The target was a glutaredoxin from Spirochaetales.

Target sequence: MFDYVEYITVEGPNKNHDVEVYALSTCGFCKRALAFLRDQGISHRYIHVDLIPIEIKNKIKEALHDQFKEHVSFPFAVIDGKTTLIGFIESDWRKTLLDTK

Starting nanobody, numbered sequentially along the chain: QVQLQESGGGLEQPGGSLRLSCATSGVTYSLYETGWYRQAPGKQRELVATFDRAGITYYADFVEGRFTISRDNAKNTVYLQMNGLRPEDTAVYYCHALVLQGSLRILYQYWGQGTQVTVSS

Here is the predicted structure of the unmutated complex.
């Protein structure tokens, strides 16, 4: 989504959605969210915003807030460039990403 | 091709110990992260522990200090030492790896076949 961000991509067989995750490397909910995506084979890209320069982290937080009008907390997922998932609530992630029935 | 070969599962008593091993082969560049997941019958597969290339480990809350993930770089093998086993630890344990293939920013996922751990009630 942001061309100044060096995302890490995890390939998976489920490419039904464009999934971007902004995470903290020390956050258990962030670990669980990323593990959920990997277990479900969902292709995604992510960045640990605590491991990049603070200027870039602040730019990301401002841009996410401005674009989605959401309070930025982690994990912060952007789905198909328009839908947000904030925090890891497995049922919400399932409904959004595995939307059969 | 990248292959993950698991071993060390089996039947144990409550309070017992098992050591799981995951040998990796066919990695051309490097392992980015290795870890263990588990799946009990009728449940979702869940993360147990990870070991990344910087040596940082992560453990799920349910581990409660009972399991230790470690790596032998000379053997390209990751271990899960499981102590204080409980009946609720009964599950198939899967090795998982994220592997760099050509790019520092593109990771591919690989899974082992699973090894059964059974803790008698």
């Amino acid at each position: 989504m942001f061309d100044y961000v060096e995302y890490i991509t995890v390939e998976g067989p489920n490419k039904n959605h464009d999934v971007e995750v902004y995470a903290l490397s020390t956050c258990g909910f962030c670990k669980r969210a990323l593990a959920f995506l990997r277990d479900q084979g969902i292709s995604h890209r992510y960045i640990h915003v605590d491991l990049i320069p603070i200027e870039i982290k602040n730019k990301i937080k401002e841009a996410l807030h401005d674009q989605f009008k959401e309070h930025v907390s982690f994990p912060f997922a952007v789905i198909d460039g328009k839908t947000t998932l904030i925090g890891f609530i497995e049922s919400d992630w399932r409904k959004t990403l595995l939307d059969t029935k | 091709q990248v292959q993950l070969q698991e071993s060390g599962g089996g039947l144990e008593q409550p309070g017992g110990s098992l050591r799981l091993s995951c040998a990796t082969s066919g990695v051309t560049y490097s392992l980015y992260e290795t870890g263990w997941y588990r799946q009990a019958p009728g449940k979702q597969r869940e993360l147990v522990a990870t070991f990344d290339r910087a040596g940082i480990t992560y453990y799920a809350d349910f581990v409660e200090g009972r399991f230790t993930i470690s790596r032998d770089n000379a053997k390209n093998t990751v271990y899960l030492q499981m102590n204080g086993l409980r009946p609720e630890d009964t599950a198939v344990y899967y090795c998982h790896a994220l592997v760099l293939q050509g790019s520092l920013r593109i990771l591919y996922q690989y899974w082992g076949q699973g090894t059964q751990v059974t803790v008698s009630s």

All structures and binding outcomes here were predicted computationally, and none was measured.

## Mutant 1: L107N

With L107N, the binder was predicted to rank far below the running best, the starting design. In CDR3, L107 had packed against target I8 and V10 and formed backbone hydrogen bonds with T9 and E11. The mutant had no reliable pose, possibly because polar asparagine suited that hydrophobic patch poorly.

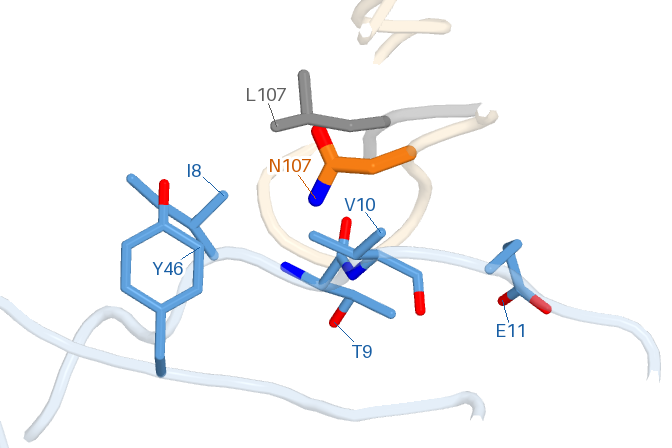
L107N overlaid on the earlier pose near target I8, T9, V10 and E11, with the old side chain gray, the new one orange and target residues blue. Dashes in these pictures mark polar contacts in a single prediction; the description keeps to bonds found in a majority of the models.

## Mutant 2: L98G

With L98G, the modelled binder gripped the target far worse. CDR3 residue L98 had only grazed target V10 and R38, too little contact to explain why no convincing complex emerged. Leucine may have supported the loop's shape, which flexible glycine could not.

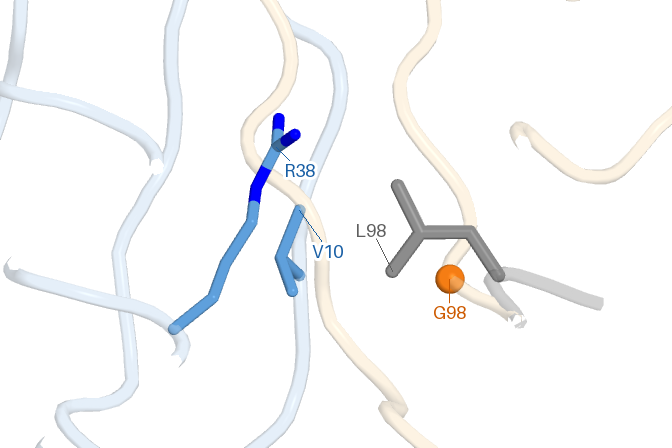
L98G overlaid on the earlier pose beside target V10 and R38.

## Mutant 3: E33Q

Once E33Q was introduced, the target was expected to be held far more weakly. E33 in CDR1 had formed salt bridges with K31 and R38 on a target helix. Glutamine is similar in size but neutral, so the loss of a dependable pose pointed to a need for the negative charge.

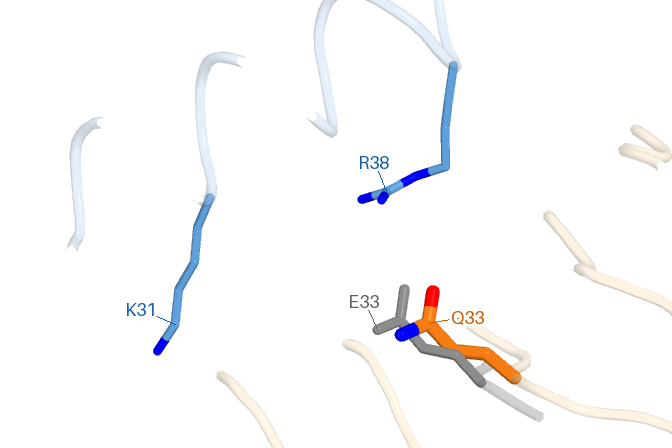
E33Q beside target K31 and R38.

## Mutant 4: L98V/Q109D

Against the running best, L98V/Q109D came out far worse in the prediction. In CDR3, Q109 had packed against target V10 and R38 and hydrogen-bonded to the backbone of E11, while L98 lay at the fringe. Aspartate is shorter and lacks glutamine's donor group, but either mutation could have left the pose uncertain.

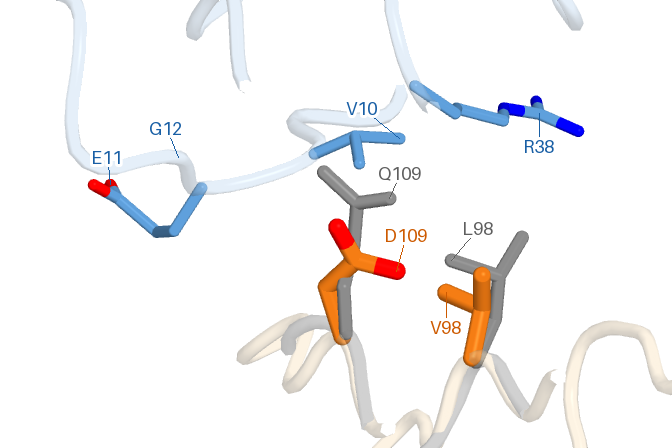
L98V/Q109D overlaid on the earlier pose near target V10, E11 and R38.

## Mutant 5: R105K/L107D

Introducing R105K/L107D sharply decreased predicted affinity. CDR3 residue R105 had rested against target E6 and paired its backbone with T9. Lysine kept the charge, whereas aspartate at 107 replaced the leucine that covered target I8 and V10. That made L107D the likelier reason no clear pose formed, though the two were not separated.

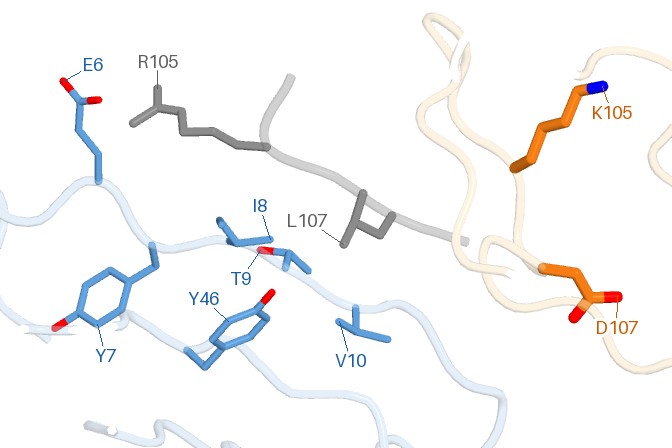
R105K/L107D overlaid on the earlier pose near target E6, I8, T9 and V10.

## Mutant 6: L98P

Computed binding after L98P moved steeply downward. The light contact with target V10 and R38 gave way to an unresolved pose. Both flexible glycine and rigid proline had now fared badly here, consistent with leucine helping to organize CDR3.

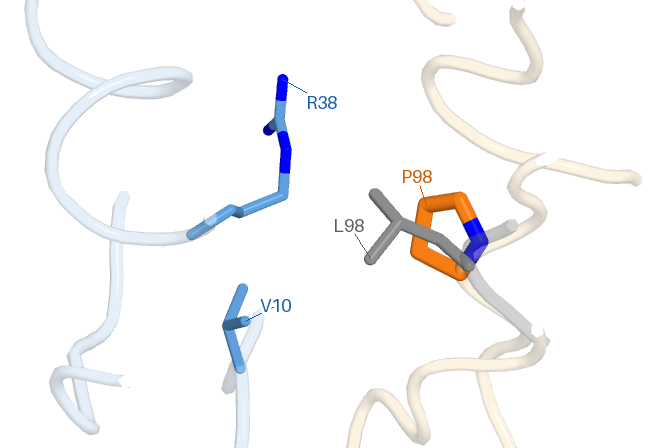
L98P beside target V10 and R38.

## Mutant 7: Y32I

With Y32I, the binder likely ranked far below the running best. Y32 in CDR1 had merely brushed target I8 and Y46, yet isoleucine gave no trustworthy complex. The contacts did not explain this, though the aromatic ring may have braced the binder's loops.

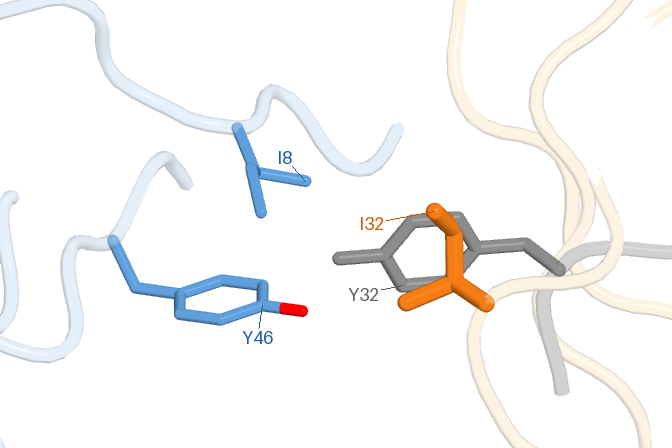
Y32I beside target I8 and Y46.

## Mutant 8: Y58I/L107V

With Y58I/L107V, the modelled grip on the target was worse. I58 in CDR2 still packed against target K31, and V107 kept leucine's packing on I8 and V10 and its backbone hydrogen bonds. The smaller side chains may have fitted less snugly, but neither could be singled out.

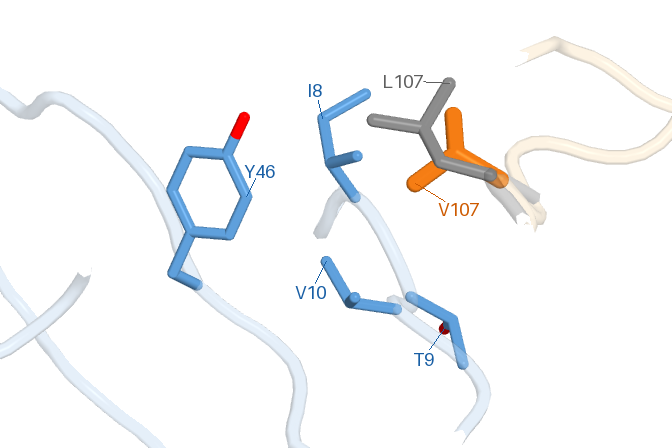
L107V beside target I8, T9 and V10.

## Mutant 9: E33M/Q109H

With E33M/Q109H in place, the target was predicted to be held far more weakly, and the pose became unreliable. Methionine could not reproduce the salt bridges to target K31 and R38, and histidine altered the side chain reaching V10, R38 and E11. Judging from E33Q, the lost charge alone might have sufficed.

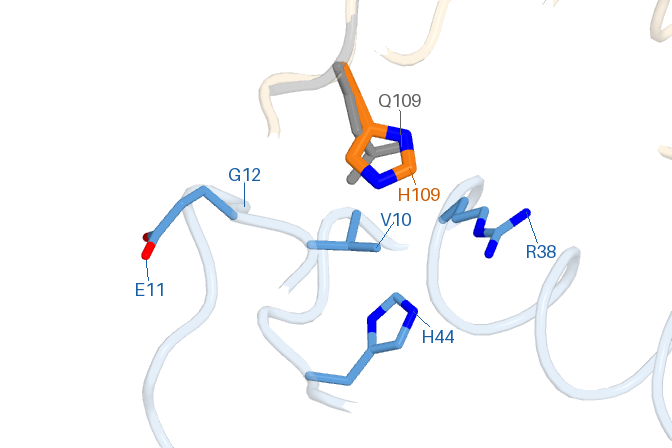
Q109H overlaid on the earlier pose near target V10, E11 and R38.

## Mutant 10: I106V

Compared with the running best, I106V was predicted to bind better. Both residues at this CDR3 position only skimmed target T9 and E11, so the contacts offered no explanation. Valine kept the β-branching that suits an extended backbone. This mutant became the running best.

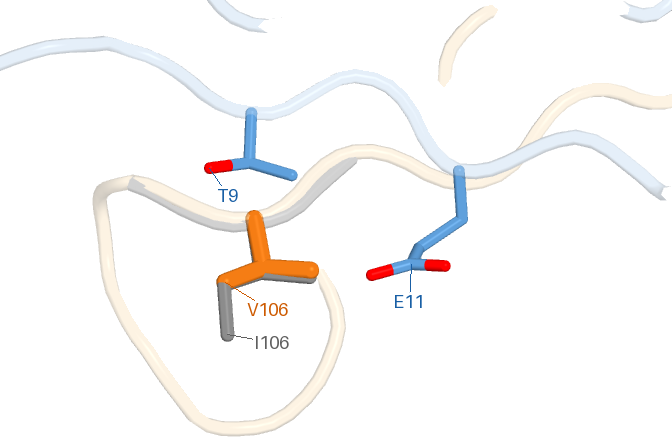
I106V beside target T9 and E11.

## Mutant 11: L107I/Q109L

Introducing L107I/Q109L greatly decreased computed affinity and left no credible pose. Isoleucine changed the shape of the side chain over target I8 and V10, while leucine at 109 could not form a side-chain hydrogen bond to the E11 backbone. Hydrophobicity alone was apparently not enough for this pair of positions.

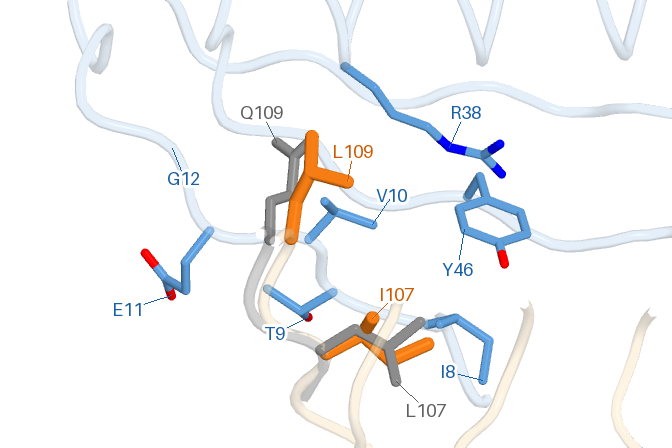
L107I/Q109L near target I8, V10, E11 and R38.

## Mutant 12: Y58D/V106I

Predicted binding after Y58D/V106I moved far downward, with no settled pose. Restoring I106 made this the starting design plus Y58D, which implicated the aspartate. Y58 had packed against target K31, and that contact seemed to need a broad surface more than an opposite charge.

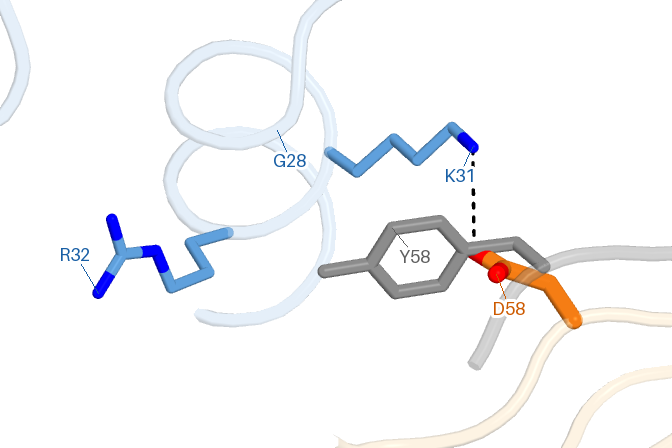
Y58D near target G28, K31 and R32.

## Mutant 13: Y108R

With Y108R, the binder was predicted to rank alongside the running best. In CDR3, tyrosine's packing against target E11 became a salt bridge, and binder V106 also packed against E11. The new charge pair may only have offset the lost ring contact. The running best was unchanged.

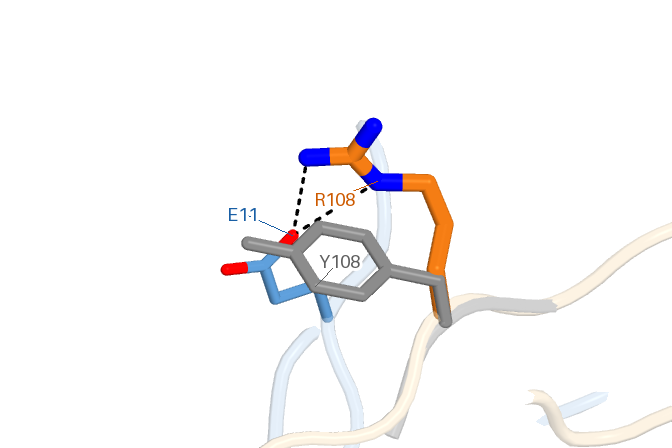
Y108R beside target E11.

## Mutant 14: R105D/Y108R

With R105D/Y108R, the binder was expected to grip the target worse. R108 again paired with target E11. D105 kept the backbone hydrogen bond to target T9 but lost arginine's packing and salt bridge with E6. Since Y108R alone had been neutral, the decline pointed to R105D, which put an acid near another acid.

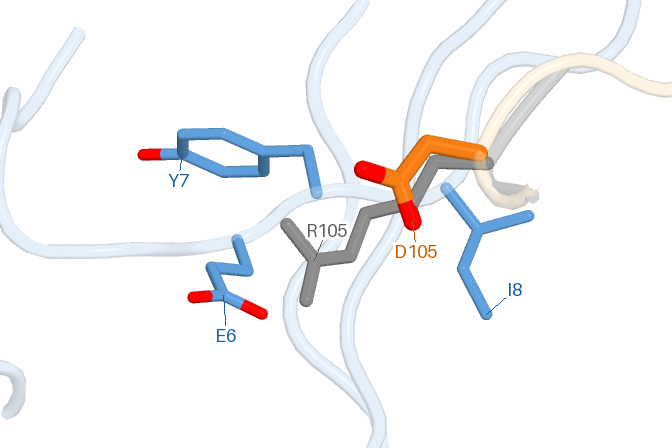
R105D near target E6, Y7 and I8.

## Mutant 15: Y108P

After Y108P, the target was held more weakly in the model. Proline made no lasting contact where tyrosine had met target E11, and binder L107 stopped packing against V10. New packing of binder L47, Y58 and L98 on target K31, G28 and V10, respectively, did not compensate. Proline may have distorted this stretch of CDR3.

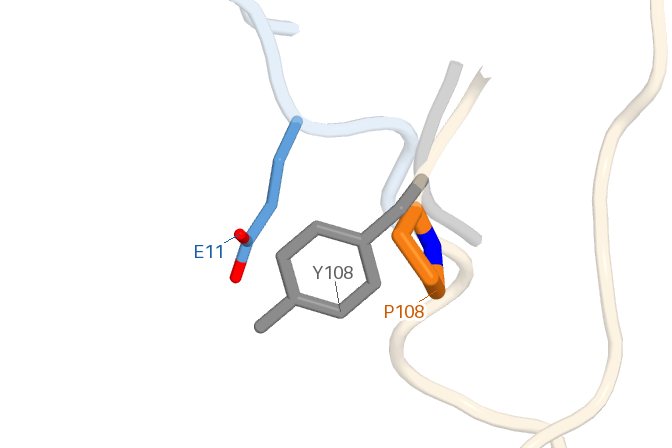
Y108P beside target E11.

## Mutant 16: L100P/Y108R

Set against the running best, L100P/Y108R was predicted to be better. R108 formed its salt bridge with target E11, and binder V106 packed there too. Neither leucine nor proline at CDR3 position 100 touched the target consistently. Because Y108R alone had been neutral, the gain appeared to depend on proline, perhaps through stiffening the loop. Both mutations were carried forward.

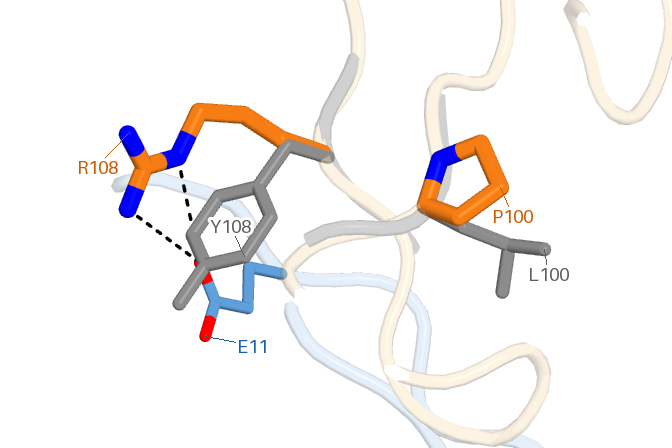
L100P/Y108R with target E11.

## Mutant 17: Y32F/Y59N

Introducing Y32F/Y59N increased predicted affinity. F32 packed against target I8, which tyrosine had only brushed, while CDR2 position 59 made no stable contact before or after. Keeping the ring without its hydroxyl plausibly suited hydrophobic I8, although Y59N could have contributed indirectly. Both mutations joined the running best.

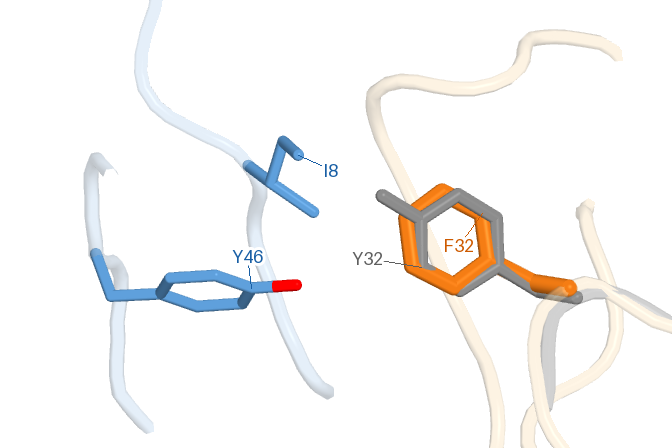
Y32F beside target I8 and Y46.

## Mutant 18: V106I

Modelled binding after V106I moved neither up nor down appreciably. Isoleucine packed against target E11 as valine had, so valine's earlier advantage seemed to depend on the rest of the sequence. V106 was retained.

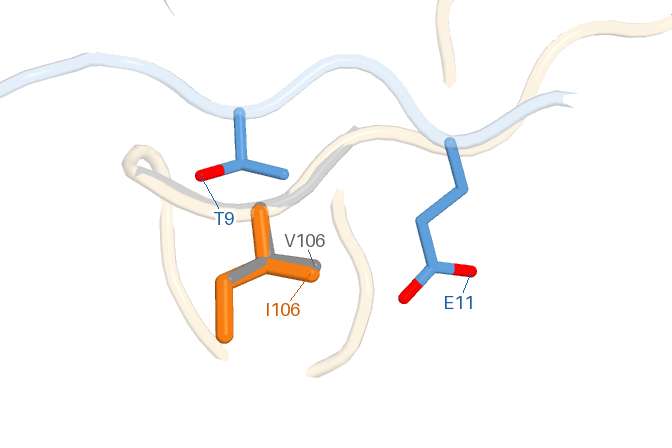
V106I beside target T9 and E11.

## Final design

The best design overall was mutant 17, carrying Y32F/Y59N/L100P/I106V/Y108R. It had a confidently modelled interface and was predicted to bind far better than the starting design.

Final sequence: QVQLQESGGGLEQPGGSLRLSCATSGVTYSLFETGWYRQAPGKQRELVATFDRAGITYNADFVEGRFTISRDNAKNTVYLQMNGLRPEDTAVYYCHALVPQGSLRVLRQYWGQGTQVTVSS

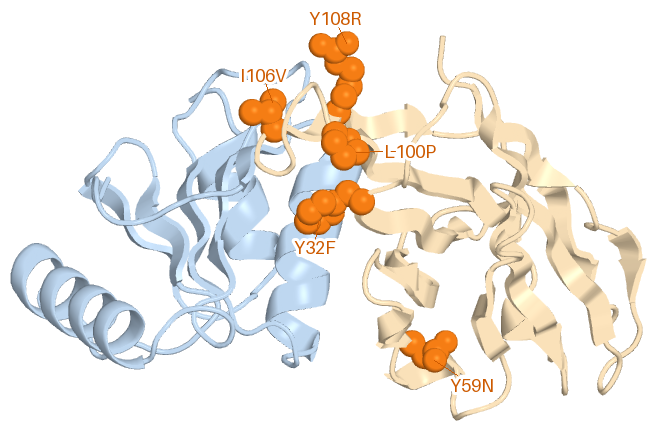
The final complex, with the target pale blue, the binder pale orange and side chains that differ from the start shown as orange spheres.

## What the predictions favored

The predictions favored a CDR3 running along the target's I8–E11 segment, with backbone hydrogen bonds from binder positions 105 and 107. They preferred leucine at 107 over target I8 and V10, and glutamine at 109 reaching V10, R38 and the E11 backbone, although 109 was never changed alone. Arginine suited position 105 beside target E6. Near target E11, tyrosine and arginine served about equally at 108, and valine matched or beat isoleucine at 106.

At the target's K31–D39 helix, the favored binder had glutamate at 33, paired with R38 in the final design, and tyrosine at 58 against K31. Binder Y37 and L47 packed on target A35, H96 on R38, and R45 and W111 on D39, with R45 also forming a salt bridge. Binder Q44 hydrogen-bonded to target R94. None of these supporting positions was varied.

Residues with little direct contact also seemed to matter: the predictions favored leucine at 98, proline at 100 alongside R108, and an aromatic ring at 32 near target I8. They disfavored neutralizing binder E33, polar residues at 107, aspartate at 58 or 105, isoleucine at 32, glycine at 98, and proline at 98 or 108.